Side chain swaps in a minibinder for a Clostridium lipase

The target was a GDSL family lipase from Clostridium.

Target sequence: MDIVFLGDSLTFGYGVHKEDSWVNRICANCNLSYLNKGVNGDTTVGMLSRVWKDVINIKPRFCFILAGTNDFLMDRPYKTILENIVLLHKECEDNNIKTTILIPPFIDKNKSINLWSSYPDYTQINKSIINLKNELLNIFDKIKIIDLYSITEKAYFSGEDIYIDGIHLNEKGHMIIAEYIINKLKQKS

Starting minibinder: MSEENRKAVRAEAEKAVRDVLKAVEAGESPATVLGIANDGLLELKWLLNKIEFKEKEKEEEEEQ

Backbone model:
């Protein structure tokens, strides 16, 4: 097994066909065998609870972890979210799995208020994702981090329509992040 | 399960109960209390799964 993708609905590919998901696009383009372990609605502690079954016991060469969006939406304590992501990375690396952390995408506040929920403070959540990125870059070498926040933010402010509901990506959003990741993987080789 | 593992599981279970009780005393909503309880169970599941897999690895080493 080349790679396992651990994550939530953003990794699962909620709202798009499997073949259009960023996970499938990357692996088809790079000719990688893979397992998609995205679980809709999952949090960082939920991912910890299954990391041994879904990743470590599979013994992939690589693991991508995209986590934290649901924790922030549920107003979980910021420090706990950061600690859980670091623990996920450590559990995998301690078991000889080369692990990359993906920073969650930018959230479209207006679309999210109208189509998802009016209760979360989406401005604060986006600020917290930036803080998460900065703290993770202080802990890990930048080669271990892929920044989906910046590329989705840039696409959004350039006028691209990349969201189903402000949180979940449409086909174009999946394509944009897949192309970015493919380019990153080719630069590492 | 070893004595060390039993102590670790007990400590994690006690923490989960304390977190729930703290939320109840703080007057948190039923949905918030349920979320805290679920998180505690997931942390316990993480510990128990790690113990199980490490015990399997040890058995395999002994069998060669």
């Amino acid at each position: 097994m080349d790679i396992v993708f651990l994550g939530d609905s953003l990794t699962f590919g909620y709202g798009v066909h499997k073949e259009d998901s960023w996970v499938n696009r990357i692996c088809a383009n790079c000719n990688l065998s893979y397992l998609n372990k995205g679980v809709n609605g999952d949090t960082t502690v939920g991912m910890l609870s299954r990391v041994w079954k879904d990743v470590i016991n599979i013994k992939p060469r690589f693991c991508f972890i995209l986590a934290g969006t649901n924790d922030f939406l549920m107003d979980r304590p910021y420090k706990t979210i950061l600690e859980n992501i670091v623990l996920l990375h450590k559990e995998c690396e301690d078991n000889n799995i080369k692990t990359t952390i993906l920073i969650p995408p930018f959230i479209d506040k207006n679309k999210s208020i109208n189509l998802w929920s009016s209760y979360p403070d989406y401005t604060q959540i986006n600020k917290s994702i930036i803080n998460l990125k900065n703290e993770l870059l202080n802990i890990f070498d930048k080669i271990k981090i892929i920044d989906l926040y910046s590329i989705t933010e840039k696409a959004y402010f350039s006028g691209e329509d990349i969201y189903i509901d402000g949180i979940h990506l449409n086909e174009k959003g999946h394509m944009i992040i897949a192309e970015y990741i493919i380019n990153k993987l080719k630069q590492k080789s | 399960m070893s004595e060390e593992n039993r102590k670790a599981v007990r400590a994690e279970a006690e923490k989960a109960v304390r977190d729930v009780l703290k939320a109840v005393e703080a007057g948190e909503s039923p949905a918030t209390v349920l979320g805290i309880a679920n998180d505690g169970l997931l942390e316990l599941k993480w510990l128990l799964n790690k113990i199980e897999f490490k015990e399997k690895e040890k058995e395999e080493e002994e069998e060669q």

All structures and binding effects described here came from computer predictions, not laboratory tests.

The first variant changed the binder's lysine 45 to glutamate, and was predicted to be harmful. Lys45 had rested against the target's Ser49, but with glutamate the binder could not be placed reliably. The shorter, negative side chain may have suited that spot poorly. The starting design stayed.

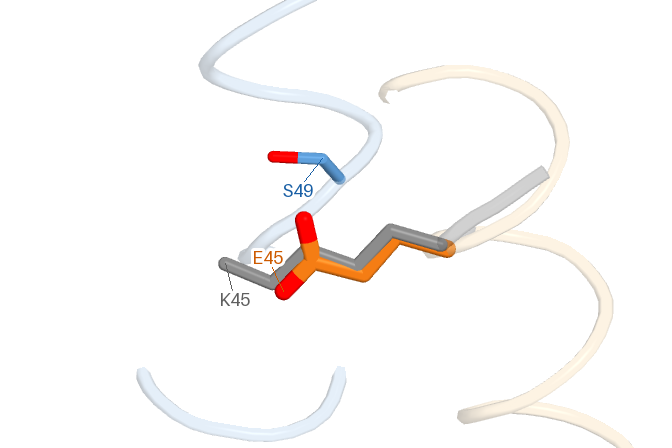
Lysine 45 to glutamate beside the target's Ser49, with the old side chain in gray, the new one in orange and the target in blue. Only one of the repeated predictions is pictured each time, with dashes for its possible hydrogen bonds; the text follows the consensus of the predictions, so the two can differ.

Swapping aspartate 39 to arginine was also predicted to be harmful. Asp39 had touched the target's Val45 and formed a salt bridge, a pairing of opposite charges, with its Arg76. The variant had no dependable binding position, plausibly because that attraction was gone, and it was dropped.

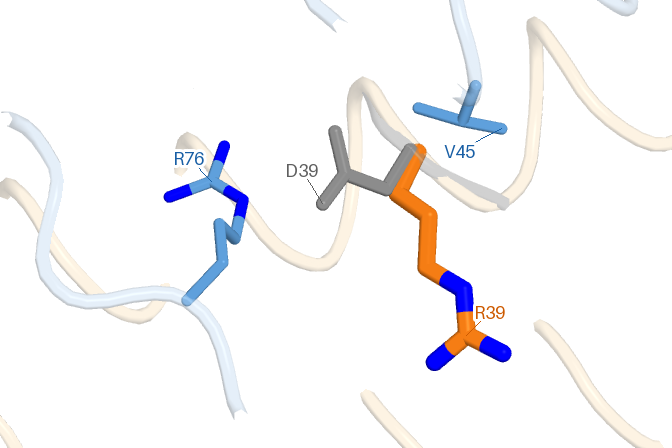
Aspartate 39 to arginine, overlaid on the earlier pose, with the target's Val45 and Arg76.

Next came tryptophan 46 to tyrosine with lysine 54 to leucine, a pair predicted to be helpful. Tyr46 kept tryptophan's contacts with the target's Leu48, Leu87 and Glu91, including a hydrogen bond to Glu91, and also reached Trp52. The binder's Leu54 lay against that same tryptophan, as lysine had. A better nonpolar fit around it could explain the gain, though neither swap was tested alone. Both were carried forward.

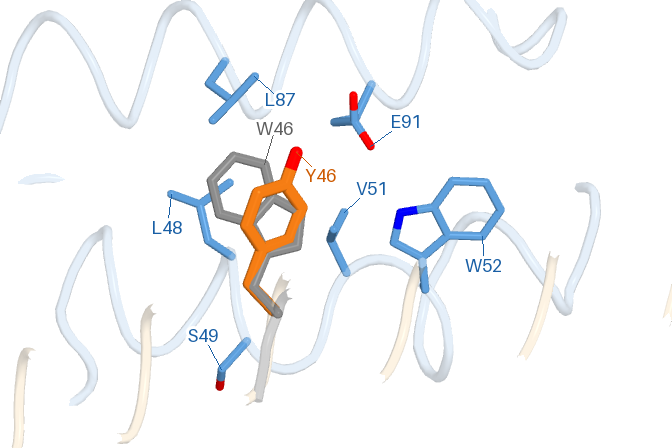
Tryptophan 46 to tyrosine among the target's Leu48, Trp52, Leu87 and Glu91.

Changing lysine 50 to histidine was predicted to be very harmful. Lys50 had lain against the target's Trp52 while forming a salt bridge with Glu91. Histidine is shorter and mostly uncharged, so it probably could not do both jobs, and the binder's placement became uncertain. Lysine stayed.

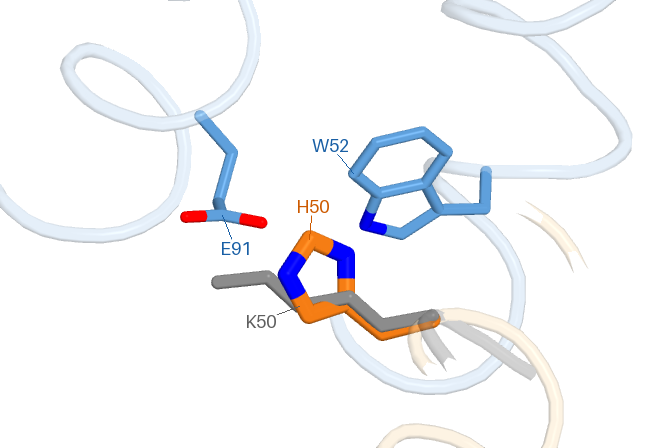
Lysine 50 to histidine, overlaid on the earlier pose, with the target's Trp52 and Glu91.

A variant combining asparagine 49 to threonine with phenylalanine 53 to isoleucine came out as harmful in the prediction. Asn49 had hydrogen bonded to the backbone of the target's Ser49, whereas threonine touched its Lys53 instead. Ile53 kept contact with the target's Trp52 but lost Asn57. Either loss could have mattered, and the pair was set aside.

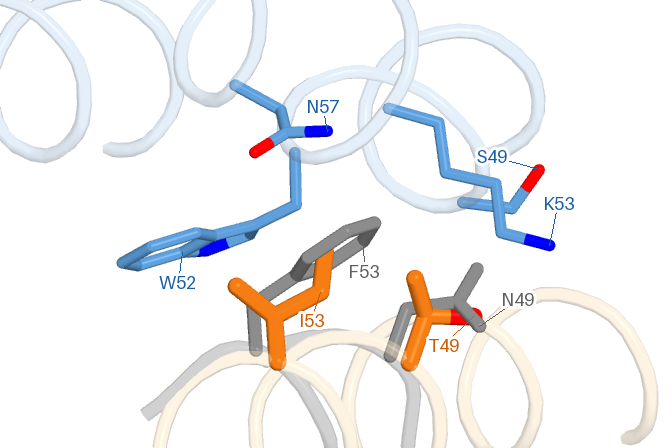
Asparagine 49 to threonine and phenylalanine 53 to isoleucine, with the target's Ser49, Trp52, Lys53 and Asn57.

Glutamate 43 to tyrosine, together with phenylalanine 53 to isoleucine, was predicted to be very helpful. Glu43 had touched only Val45 on the target, while tyrosine also reached Leu48 and Leu87. Ile53 again lost the target's Asn57, and the binder's Tyr46 lost contact with the target's Trp52. An aromatic ring covering a nonpolar patch was a plausible source of the gain, but the swaps came together. This became the best design so far.

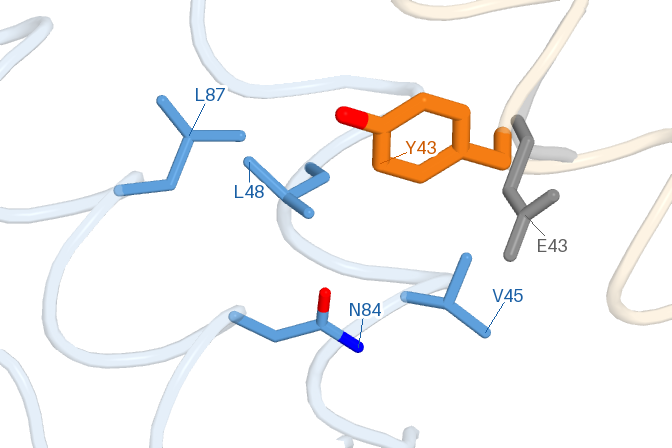
Glutamate 43 to tyrosine near the target's Val45, Leu48, Asn84 and Leu87.

For leucine 42 to tryptophan with lysine 50 to phenylalanine, the predicted effect was very harmful. Leu42 had sat against the target's Val45 and Ser49, where tryptophan may have been too bulky, and phenylalanine had no charge to offer its Glu91. No trustworthy arrangement of the complex emerged, and neither swap was kept.

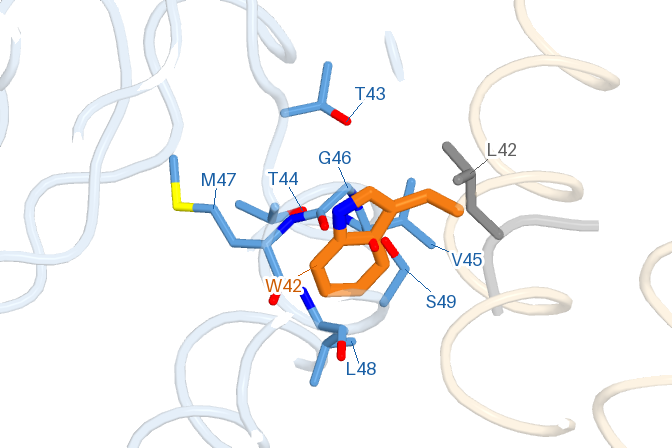
Leucine 42 to tryptophan, overlaid on the earlier pose, with the target's Thr43 through Ser49.

Lysine 50 to glutamine was predicted to be very harmful as well. Glutamine hydrogen bonded to the target's Glu91 but gave up the salt bridge and the Trp52 contact. The binder shifted: its Tyr46 left the target's Leu87, which its Asn5 now touched, and its Tyr43 hydrogen bonded to the target's Asn84. The shift also brought the binder's Glu12 near the target's similarly negative Glu83. A neutral hydrogen bond seemed a poor substitute for the charge pair, and lysine remained.

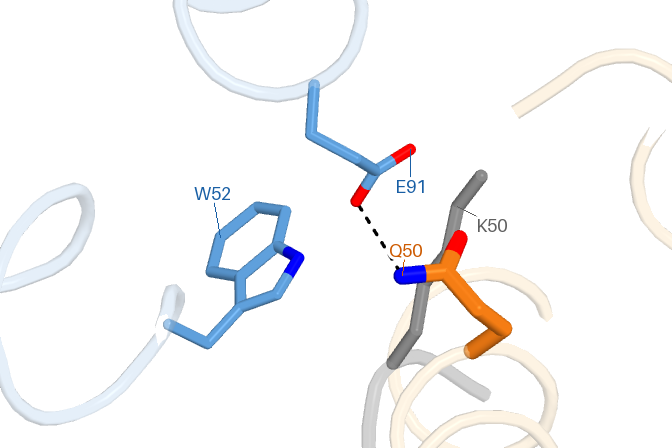
Lysine 50 to glutamine with the target's Trp52 and Glu91.

Another variant paired aspartate 39 to serine with glutamate 57 to proline, and was predicted to be very harmful. Ser39 only grazed the target's Val45 and lost the bridge to Arg76, while the binder's Tyr43 traded the target's Leu48 for Asn84. Neither residue at binder position 57 had a steady partner, but proline can disrupt a helix, so both swaps may have contributed. Both were discarded.

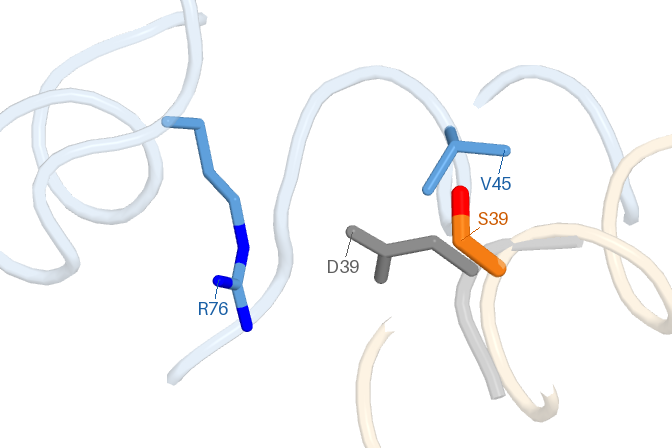
Aspartate 39 to serine with the target's Val45 and Arg76.

The swap of glutamate 12 to phenylalanine was predicted to be helpful. This position lay on the binder's first helix, and neither side chain touched the target consistently. On the second helix, Tyr43 gained contact and a hydrogen bond with the target's Asn84, and Tyr46 regained the target's Trp52. The binder's Lys50 fitted less closely against the target's Glu91 but kept the salt bridge. Direct contacts did not explain the benefit, which may have been indirect. Phe12 joined the best design so far.

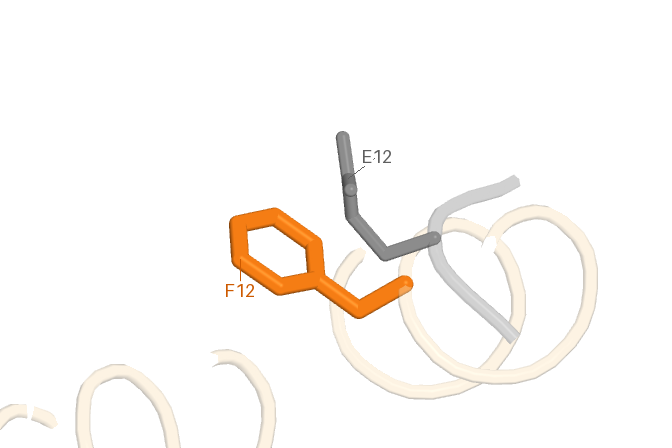
Glutamate 12 to phenylalanine, with no target residue near enough to be drawn.

With lysine 50 to leucine, the predicted effect was very harmful. Leucine only brushed the target's Trp52 and Glu91. The binder's Tyr46 also lost the target's Trp52, and its Ile53 lost the target's Lys53 and Asn57. As with the earlier replacements, this suggested a need for lysine's long chain and positive tip. The swap was rejected.

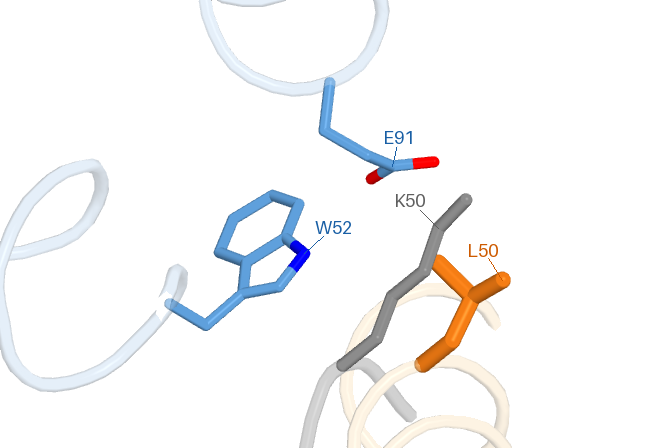
Lysine 50 to leucine with the target's Trp52 and Glu91.

Returning isoleucine 53 to phenylalanine was predicted to be harmless, leaving things about level. Both side chains touched the target's Trp52, Lys53 and Asn57, and the binder's Lys50 settled back against the target's Glu91. This pointed to Tyr43 as the likelier source of the large gain it had shared with Ile53. Isoleucine was retained.

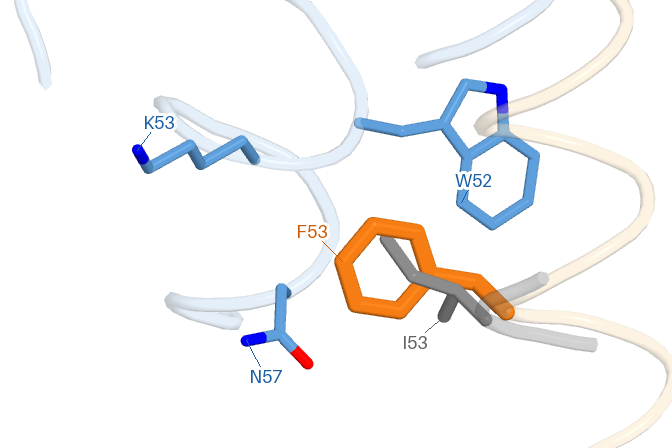
Isoleucine 53 to phenylalanine with the target's Trp52, Lys53 and Asn57.

Tyrosine 43 to arginine with asparagine 49 to threonine was likewise predicted to be harmless, with no clear change. Arg43 kept the target's Val45 but lost Leu48 and Asn84. Thr49 lost the backbone hydrogen bond and merely skimmed the target, and the binder's Ile53 lost the target's Lys53. These thinner contacts did not explain the even result. The best design so far was unchanged.

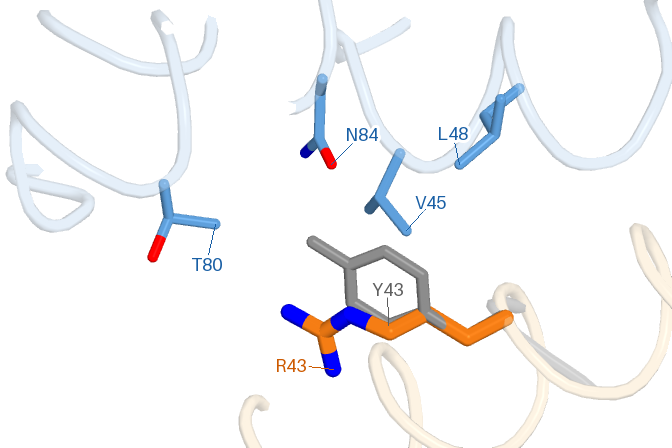
Tyrosine 43 to arginine near the target's Val45, Leu48, Thr80 and Asn84.

Together, glycine 35 to aspartate and tyrosine 46 to asparagine were predicted to be harmful. Asp35 formed a salt bridge with the target's Arg76, which glycine had hardly reached. Asn46 hydrogen bonded to the target's Glu91 and Leu48 backbone but lost Val51, Trp52 and Leu87, and the binder's Lys50 lost its salt bridge. The new polar contacts apparently did not offset those losses, so neither swap stayed.

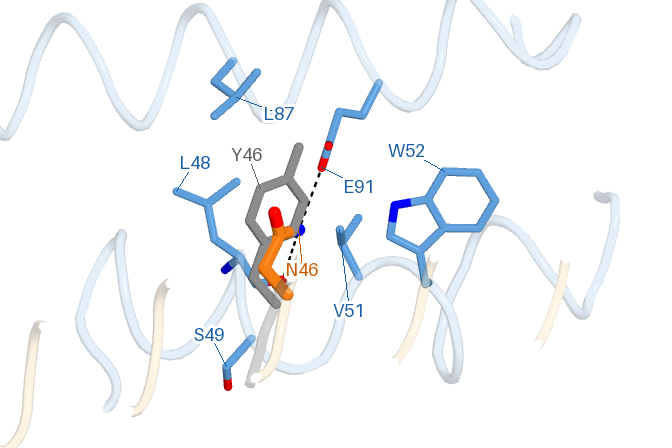
Tyrosine 46 to asparagine among the target's Leu48, Val51, Trp52, Leu87 and Glu91.

Changing tyrosine 43 to threonine was predicted to be very harmful. Threonine scarcely reached the target's Val45 and lost Leu48 and Asn84. The binder's Ile53 lost the target's Lys53, and its Glu57 lost a salt bridge to the target's Lys59, although its Lys50 gained contact with the target's Glu91. Since arginine had been tolerated in a paired swap, reach may have mattered more here than the ring itself. Tyrosine stayed.

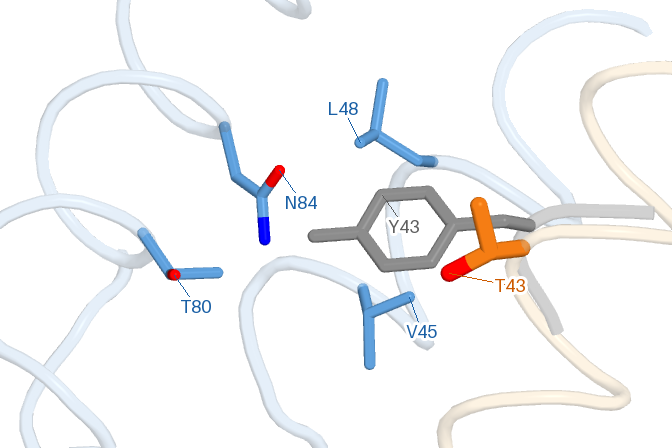
Tyrosine 43 to threonine near the target's Val45, Leu48, Thr80 and Asn84.

The best design overall carried Phe12, Tyr43, Tyr46, Ile53 and Leu54. It was predicted to be far better than the start, with a confidently modelled interface.

Final sequence: MSEENRKAVRAFAEKAVRDVLKAVEAGESPATVLGIANDGLLYLKYLLNKIEILEKEKEEEEEQ

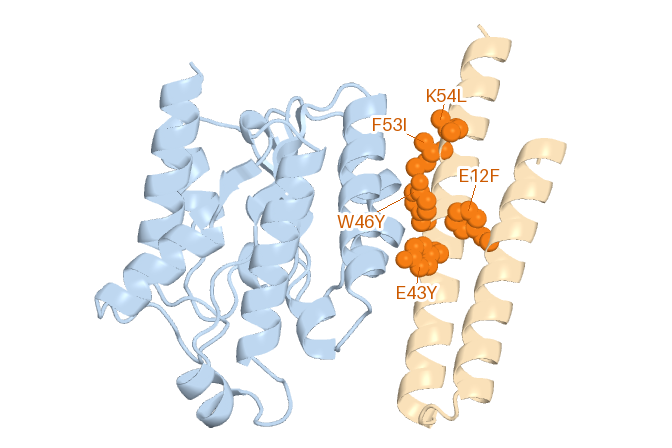
The final complex, with the target in pale blue, the binder in pale orange and the side chains that differ from the start as orange spheres.

The predictions favored a binder whose second helix laid nonpolar and aromatic side chains along the target, held by matching charges. The clearest preference was for Lys50, long enough to lie against the target's Trp52 and positive enough to pair with its Glu91. A negative Asp39 was favored opposite the target's Arg76. Between them, Tyr43 and Tyr46 covered the target's Val45, Leu48, Val51, Trp52 and Leu87 while hydrogen bonding to Asn84 and Glu91.

Binder position 53 accepted either isoleucine or phenylalanine, and Phe12 was favored without any steady target contact. The binder's Leu42, Asn49, Leu54 and Glu57 completed the interface along with Lys45, though of these only Lys45 was changed alone. The predictions argued against replacing Lys50, reversing the charge at binder positions 39 or 45, and shortening Tyr43 to threonine. Less certainly, because the evidence came from paired swaps, they disfavored a small polar residue at 46, extra bulk at 42 and proline within the helix.